Side-chain swaps in a minibinder against a bacterial lactoylglutathione lyase family enzyme

The target is a bacterial enzyme of the catechol 2,3-dioxygenase-like lactoylglutathione lyase family.

Target sequence: MTRVLRLHHVAIVVQDLEASTAWYSEHFGFVHQYDYSLPGSRATMLVHGEARIELIQAEGSTPITPQRQDVGTTLRSGGVNHLALGTDDLEATIALLEAAGVEIVIRPADVPNDSGDRFAFIRDNERMLVELLQPAV

Starting binder, with 92 residues and three helices: SRAAELKKAQRLFAKMKNFLKQLIDQLKDMMKEYPGDKEAQADFKYSLKAHKEMLAEVKKAEKKYNKLFAAGDPEAEVVLQNTIAKVIQFFA

Predicted complex (target, then binder):
């Protein structure tokens, strides 16, 4: 008998919950699922298809560090590294994001292996790296 | 054909160089953006040096490939494959 777990969501600590909610809704079509609060924090769960992200605004938190804002330095600290979102058309997705003012960090490139996967990196509204991945056909 | 083989190699070297150049440019921009953050500066400088060294290796390998290919030397393909393996390992 298998006790299969599925990835449910990734949590992201943000400095401005409302701004980040609007940003992910505007650029990736995430919709509000629910809110909740704990002492010292407020959280919003966003959903798009099977993908969920949890945005958390917490007292005393600090913004993402400069090292976590660039692909060349982000791996110097352990833990969950970045969010990746799948797309069927990487170039079109990047073109739309760029036209909307989103910062493109790495333009579409091949994953450096035999998979045929292609990827790019952008920064969200708080400069967290987000990967976009087009799976091989 | 030899022409198709050369074109494929040229594209692969260009992809490796362009990817490294993007990373180098972003690191330079980050250094400009956080000039007073000593820990971030040290990390950016270390990463920048490593990426510049890898780019120099790819450029050197490309020149070696071109010379060997023009001479009909089968070692050209070895140079290409070793360079690809080094770039993959650099990012692993």
């Amino acid at each position: 008998m298998t006790r299969v777990l599925r990835l449910h969501h990734v949590a992201i600590v943000v400095q401005d919950l409302e701004a980040s909610t609007a940003w992910y809704s505007e650029h990736f079509g995430f919709v509000h699922q629910y809110d909740y609060s704990l002492p010292g924090s407020r959280a919003t769960m966003l959903v798009h298809g099977e993908a969920r992200i949890e945005l958390i605004q917490a007292e005393g938190s600090t913004p993402i560090t400069p090292q976590r804002q660039d692909v060349g330095t982000t791996l110097r600290s352990g833990g969950v590294n970045h969010l990746a979102l799948g797309t069927d058309d990487l170039e079109a997705t990047i073109a739309l994001l760029e036209a909307a003012g989103v910062e493109i960090v790495i333009r579409p490139a091949d994953v450096p292996n035999d998979s045929g996967d292609r990827f790019a990196f952008i920064r969200d509204n708080e400069r967290m790296l987000v990967e976009l991945l087009q799976p091989a056909v | 054909s030899r022409a198709a083989e050369l074109k494929k190699a040229q594209r692969l070297f260009a992809k490796m160089k362009n990817f490294l150049k993007q990373l180098i440019d972003q690191l330079k921009d980050m250094m400009k953006e956080y000039p007073g953050d000593k820990e971030a500066q040290a990390d950016f400088k270390y990463s920048l040096k490593a990426h510049k060294e890898m780019l120099a290796e790819v450029k050197k390998a490309e020149k070696k490939y071109n010379k060997l290919f023009a001479a009909g030397d089968p070692e050209a393909e070895v140079v290409l494959q070793n360079t690809i393996a080094k770039v993959i390992q650099f990012f692993a």

The site on the target includes a largely helical stretch from P66 to R76, a loop from E103 to D114, and strand residues such as F119, F121 and R127. All structures and effects on binding described here are computed rather than measured, and may be mistaken.

Step 1. The swap L27V, in the binder's first helix, ranks higher than the starting design. Leucine only grazes target D70, G72 and T73, whereas valine rests against D70 and the residue makes a backbone hydrogen bond to it. The shorter side chain may let the helix sit more snugly. Elsewhere, binder K8 gains a salt bridge to target D114. This variant becomes the current lead.

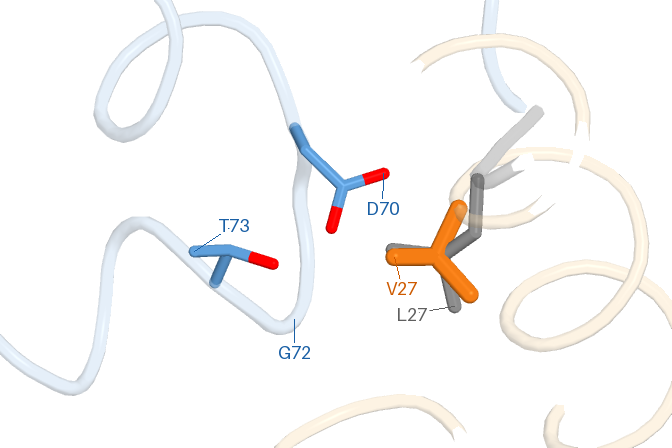
L27V beside target D70, G72 and T73, with the old side chain gray, the new one orange and target residues blue. These views use one predicted model apiece and draw its polar contacts as dashes; some don't hold up in repeat predictions, and the text doesn't count them.

Step 2. Together, K15V in the first helix and A92P at the C-terminus are expected to enhance affinity. Valine keeps lysine's contact with target D110 and adds P112. Alanine has no lasting partner, but proline nestles among target V71, L75, H82 and F121. Covering this largely nonpolar patch is a plausible source of the gain, although the two effects cannot be separated. Both swaps are kept.

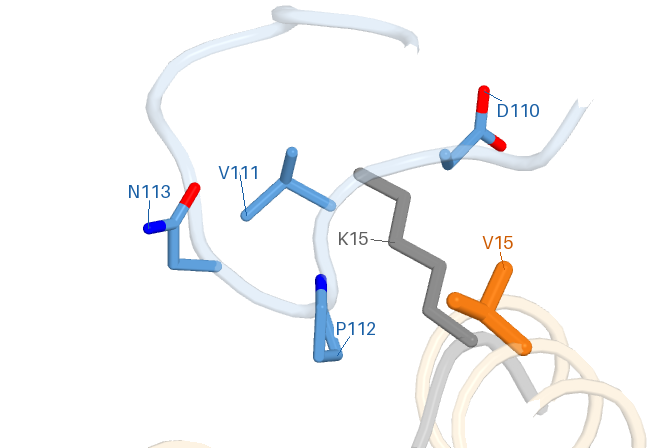
K15V with target D110, V111, P112 and N113.

Step 3. With V27R in the first helix, the design ranks far lower than the current lead. Arginine replaces valine's close fit against target D70 with a salt bridge, and hydrogen-bonds to the backbone of target G72. However, binder Y46 and S47 lose their contacts with target R76 and T73. The long side chain probably disturbs the neighboring helix at a cost the charge pair cannot repay. Valine stays.

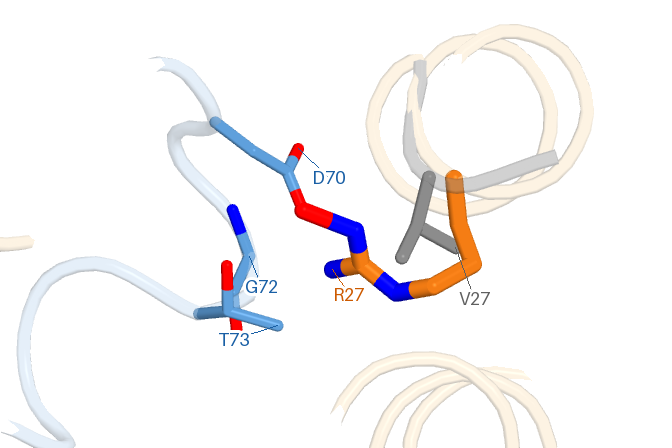
V27R with target D70, G72 and T73.

Step 4. Combining F19R in the first helix with Y34W in the following loop is expected to reduce affinity. Binder position 19 gives up its aromatic contact with target F119 and brings a charge against nonpolar I106. Tryptophan still meets target P66 but lacks tyrosine's hydrogen bond to Q69. Either loss could matter, and neither swap is kept.

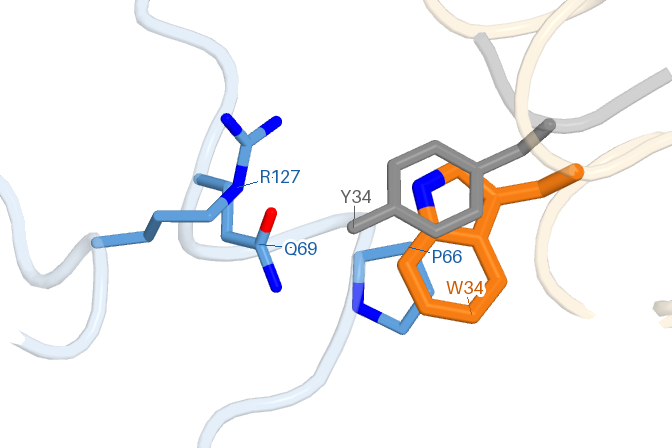
Y34W with target P66, Q69 and R127.

Step 5. Q89R, in the third helix, leaves the ranking about the same. Glutamine and arginine alike only brush target L75, so the added charge seems to lie too far out to matter. The current lead retains glutamine.

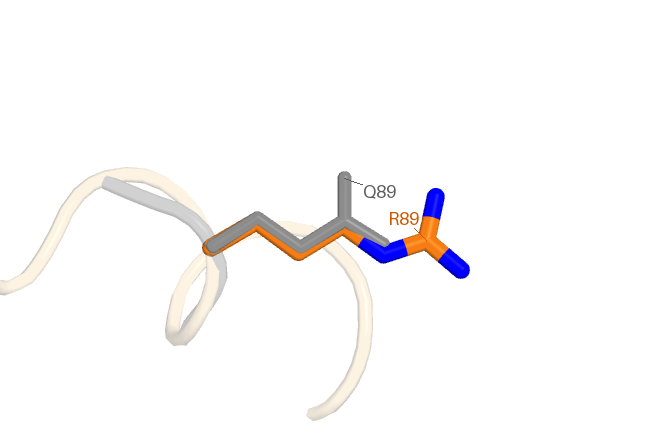
Q89R, with no target residue near enough to be drawn.

Step 6. A variant carrying M30R in the first helix and I88Y in the third ranks lower. Methionine lies across target P66, Q69 and D70. Arginine keeps only D70, forming a salt bridge but also approaching the positive charges of target R123 and R127. Binder position 88 meanwhile shifts from target P112 to N113. Repulsion and lost nonpolar contact may both contribute, and the pair is dropped.

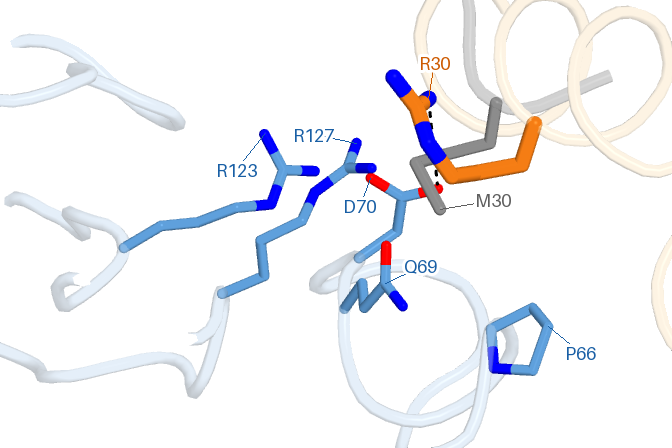
M30R with target P66, Q69, D70, R123 and R127.

Step 7. V27E, in the first helix, is expected to reduce affinity. Where valine fits against target D70, glutamate sets one negative charge near another. As with arginine, binder Y46 and S47 lose their hold on target R76 and T73. Since both charges rank below valine, as does leucine, compact size probably matters here. Valine is retained.

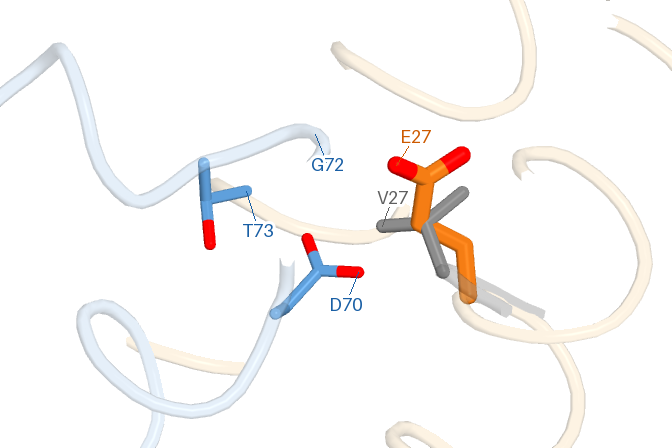
V27E with target D70, G72 and T73.

Step 8. Pairing A40W in the second helix with F91I in the C-terminal tail lowers the ranking. Tryptophan extends alanine's contact with target P66 to T65 and Q67. Isoleucine keeps phenylalanine's partners, target P112 and F119, but loses V111. Binder V27 also parts from target D70, and binder E33 loses its salt bridge to target R127. Added contact in one place may thus come at the expense of the wider fit. Neither swap goes forward.

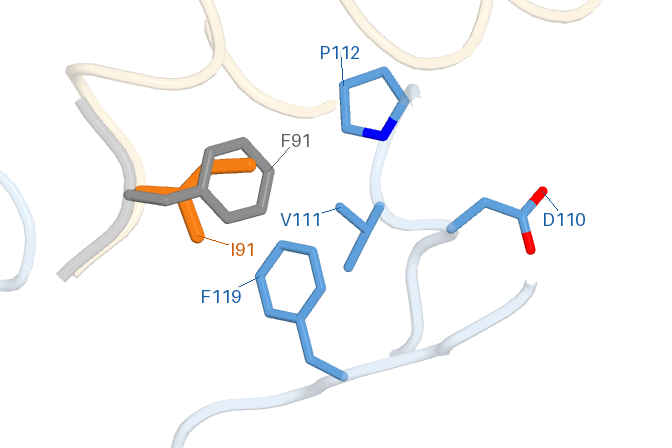
F91I with target D110, V111, P112 and F119.

Step 9. The first-helix swap Q26A is expected to enhance affinity. Glutamine leans on target V105 and hydrogen-bonds to its backbone, while alanine hardly reaches V105 or D70. Contacts appear elsewhere, with binder F19, Y34 and I84 settling against target P112, Q69 and N113, respectively. Alanine favors helices and takes little room, which may be worth more than the lost bond. It joins the current lead.

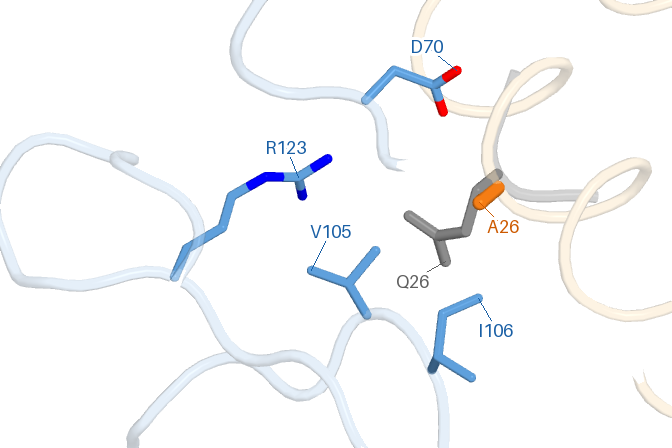
Q26A with target D70, V105, I106 and R123.

Step 10. Predicted affinity is essentially unchanged by L23K and E33Q, both in the first helix. Lysine touches target V71 as leucine does, presumably through its hydrocarbon stem. Glutamine trades the salt bridge with target R127 for a hydrogen bond and removes a negative charge near target E103, effects that may cancel. The current lead stays as it is.

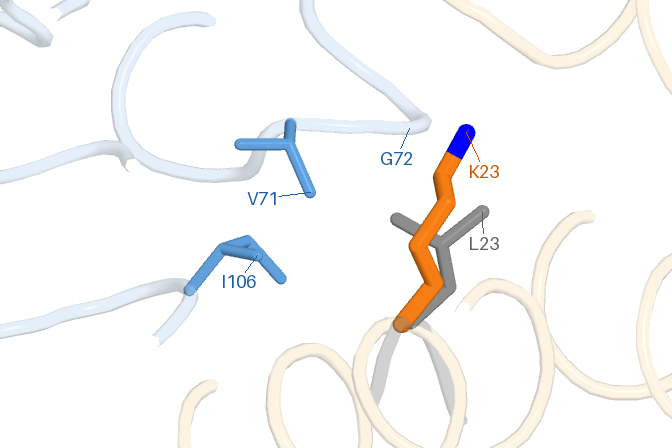
L23K with target V71, G72 and I106.

Step 11. With F91K and P92D in its tail, the binder ranks lower. Lysine abandons phenylalanine's contacts with target V111, P112 and F119 and merely skims L75. Aspartate finds no stable partner in place of proline's seat on target V71, L75, H82 and F121. Charged groups are costly to remove from water, which probably explains why the tail leaves this nonpolar surface. Both swaps are discarded.

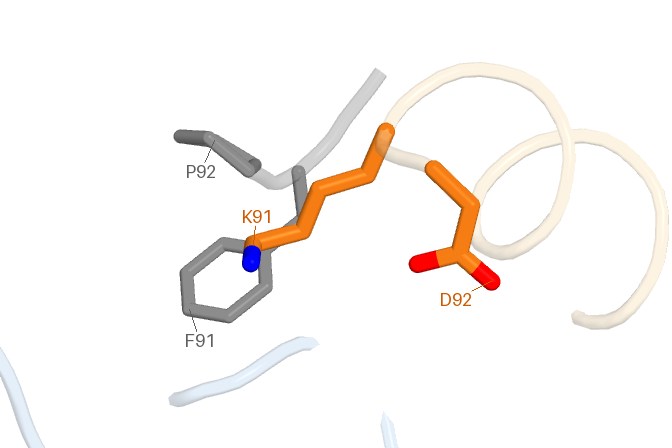
P92D and F91K, with the old binder laid onto the new pose and no target residue near enough to be drawn.

Step 12. Y34N, in the loop after the first helix, and I88M, in the third helix, together rank about level with the current lead. Asparagine stays against target P66 but loses tyrosine's contact and hydrogen bond with Q69. Methionine keeps target P112 and N113 and also reaches V111. A loss may be offsetting a gain, or both swaps may be neutral. Neither is adopted.

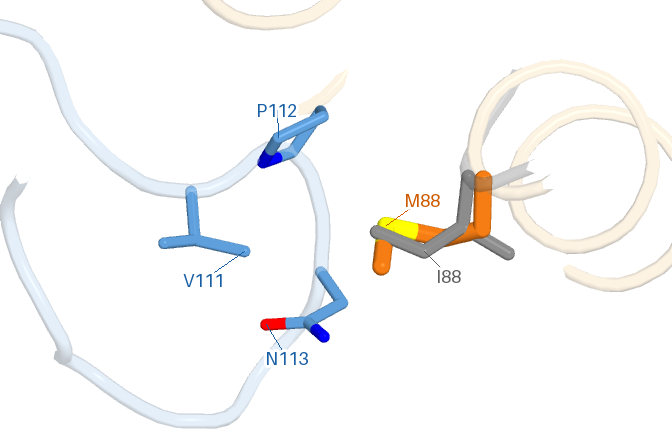
I88M with target V111, P112 and N113.

Step 13. Introducing Y34I in that same loop and I84Y in the third helix is expected to reduce affinity. Isoleucine at binder position 34 keeps target P66 and loses Q69. The new tyrosine adds contact with target P112 and hydrogen bonds to the backbone of N113 and D114, but binder V87 and I88 come away from P112. It may displace its neighbors, though the loop swap could equally be responsible. The pair is set aside.

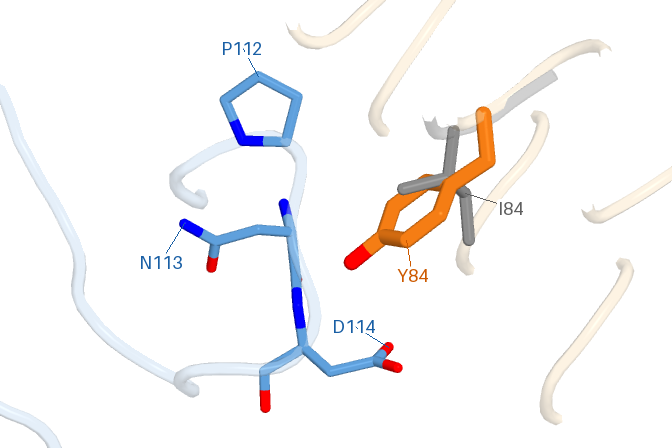
I84Y with target P112, N113 and D114.

Step 14. A design with D37I, in the loop before the second helix, and P92V, at the C-terminus, ranks far lower. Binder position 37 scarcely meets target P66 with either side chain. Valine at 92 holds none of proline's contacts with target V71, L75, H82 and F121. This suggests that the tail needs proline's rigid ring as well as nonpolar character, although an effect of D37I cannot be excluded. The current lead is unchanged.

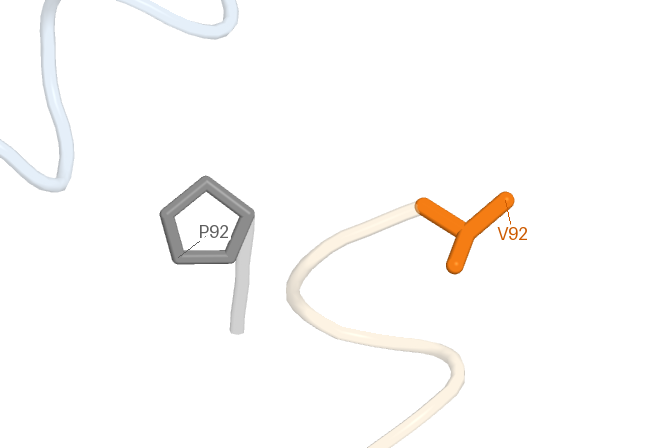
P92V, with the old binder laid onto the new pose and no target residue near enough to be drawn.

Step 15. K8R and V15S, both in the first helix, lift the design higher in the ranking. Arginine preserves lysine's salt bridge with target D114. Serine only skirts target D110, V111 and P112, whereas valine rests on D110 and P112. Binder L12 gains contact with target N113, and binder R11 loses a salt bridge to target D110. These contacts do not readily explain the gain. Both swaps enter the current lead.

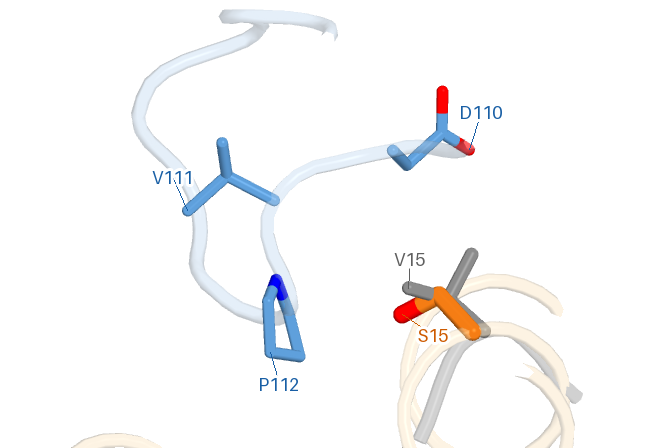
V15S with target D110, V111 and P112.

Step 16. S15A, in the first helix, makes little difference to expected affinity. Alanine sits against target P112, which serine hardly reaches, and binder F91 also gains contact there. Either small side chain appears acceptable, and serine stays.

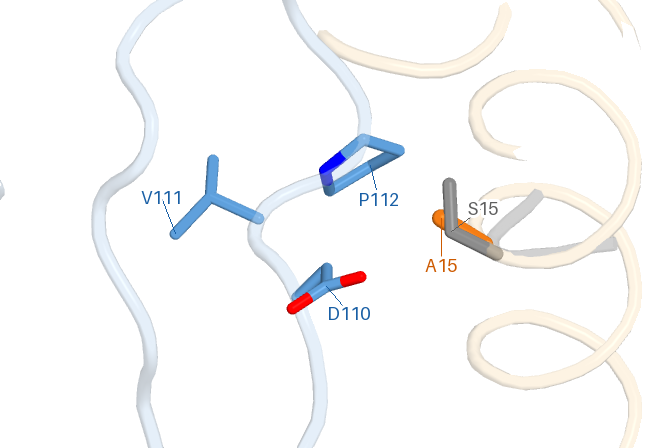
S15A with target D110, V111 and P112.

The best design overall is that of step 15, which differs from the start by K8R, K15S, Q26A, L27V and A92P. It ranks far higher than the starting binder, and its interface is predicted with confidence.

Final sequence: SRAAELKRAQRLFASMKNFLKQLIDAVKDMMKEYPGDKEAQADFKYSLKAHKEMLAEVKKAEKKYNKLFAAGDPEAEVVLQNTIAKVIQFFP

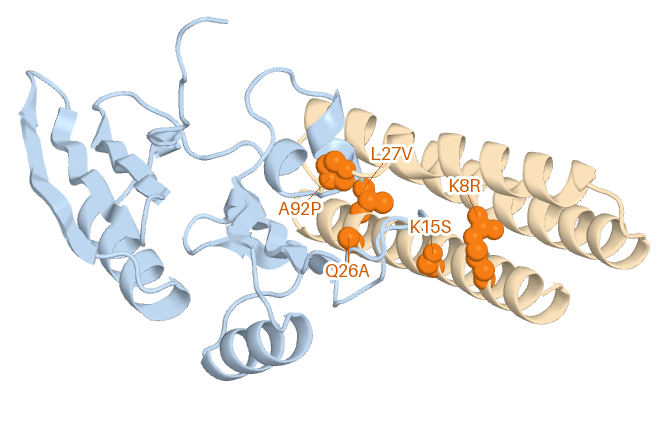
The whole final complex, with the target pale blue, the binder pale orange and side chains that differ from the start as orange spheres.

Against this target, the predictions favor nonpolar cover for the surface around target V71, L75, P112, F119 and F121. Binder F19, F91 and P92 supply it with two aromatic rings and a proline, supported by I84, V87 and I88 along target P112 and N113. Evidence for these positions comes from paired swaps, so their individual shares are uncertain. Single swaps give the clearest preference, which is for compact side chains near target D70: alanine at binder position 26 and valine at 27.

On the target's helical stretch, the modelled interface rests on binder M30, Y34 and F44 around target P66, while binder D43 pairs with target R76. Further salt bridges join binder R8 to target D114 and binder E33 to target R127. Serine and alanine serve about equally at binder position 15, and positions 23, 33 and 89 tolerate the changes of charge tried.

The predictions disfavor long or charged side chains at binder position 27. With less certainty, they also disfavor charges at 19, 30 and 91 and the replacement of proline at 92. A new salt bridge or hydrogen bond is not expected to help when the surrounding fit is lost along with it.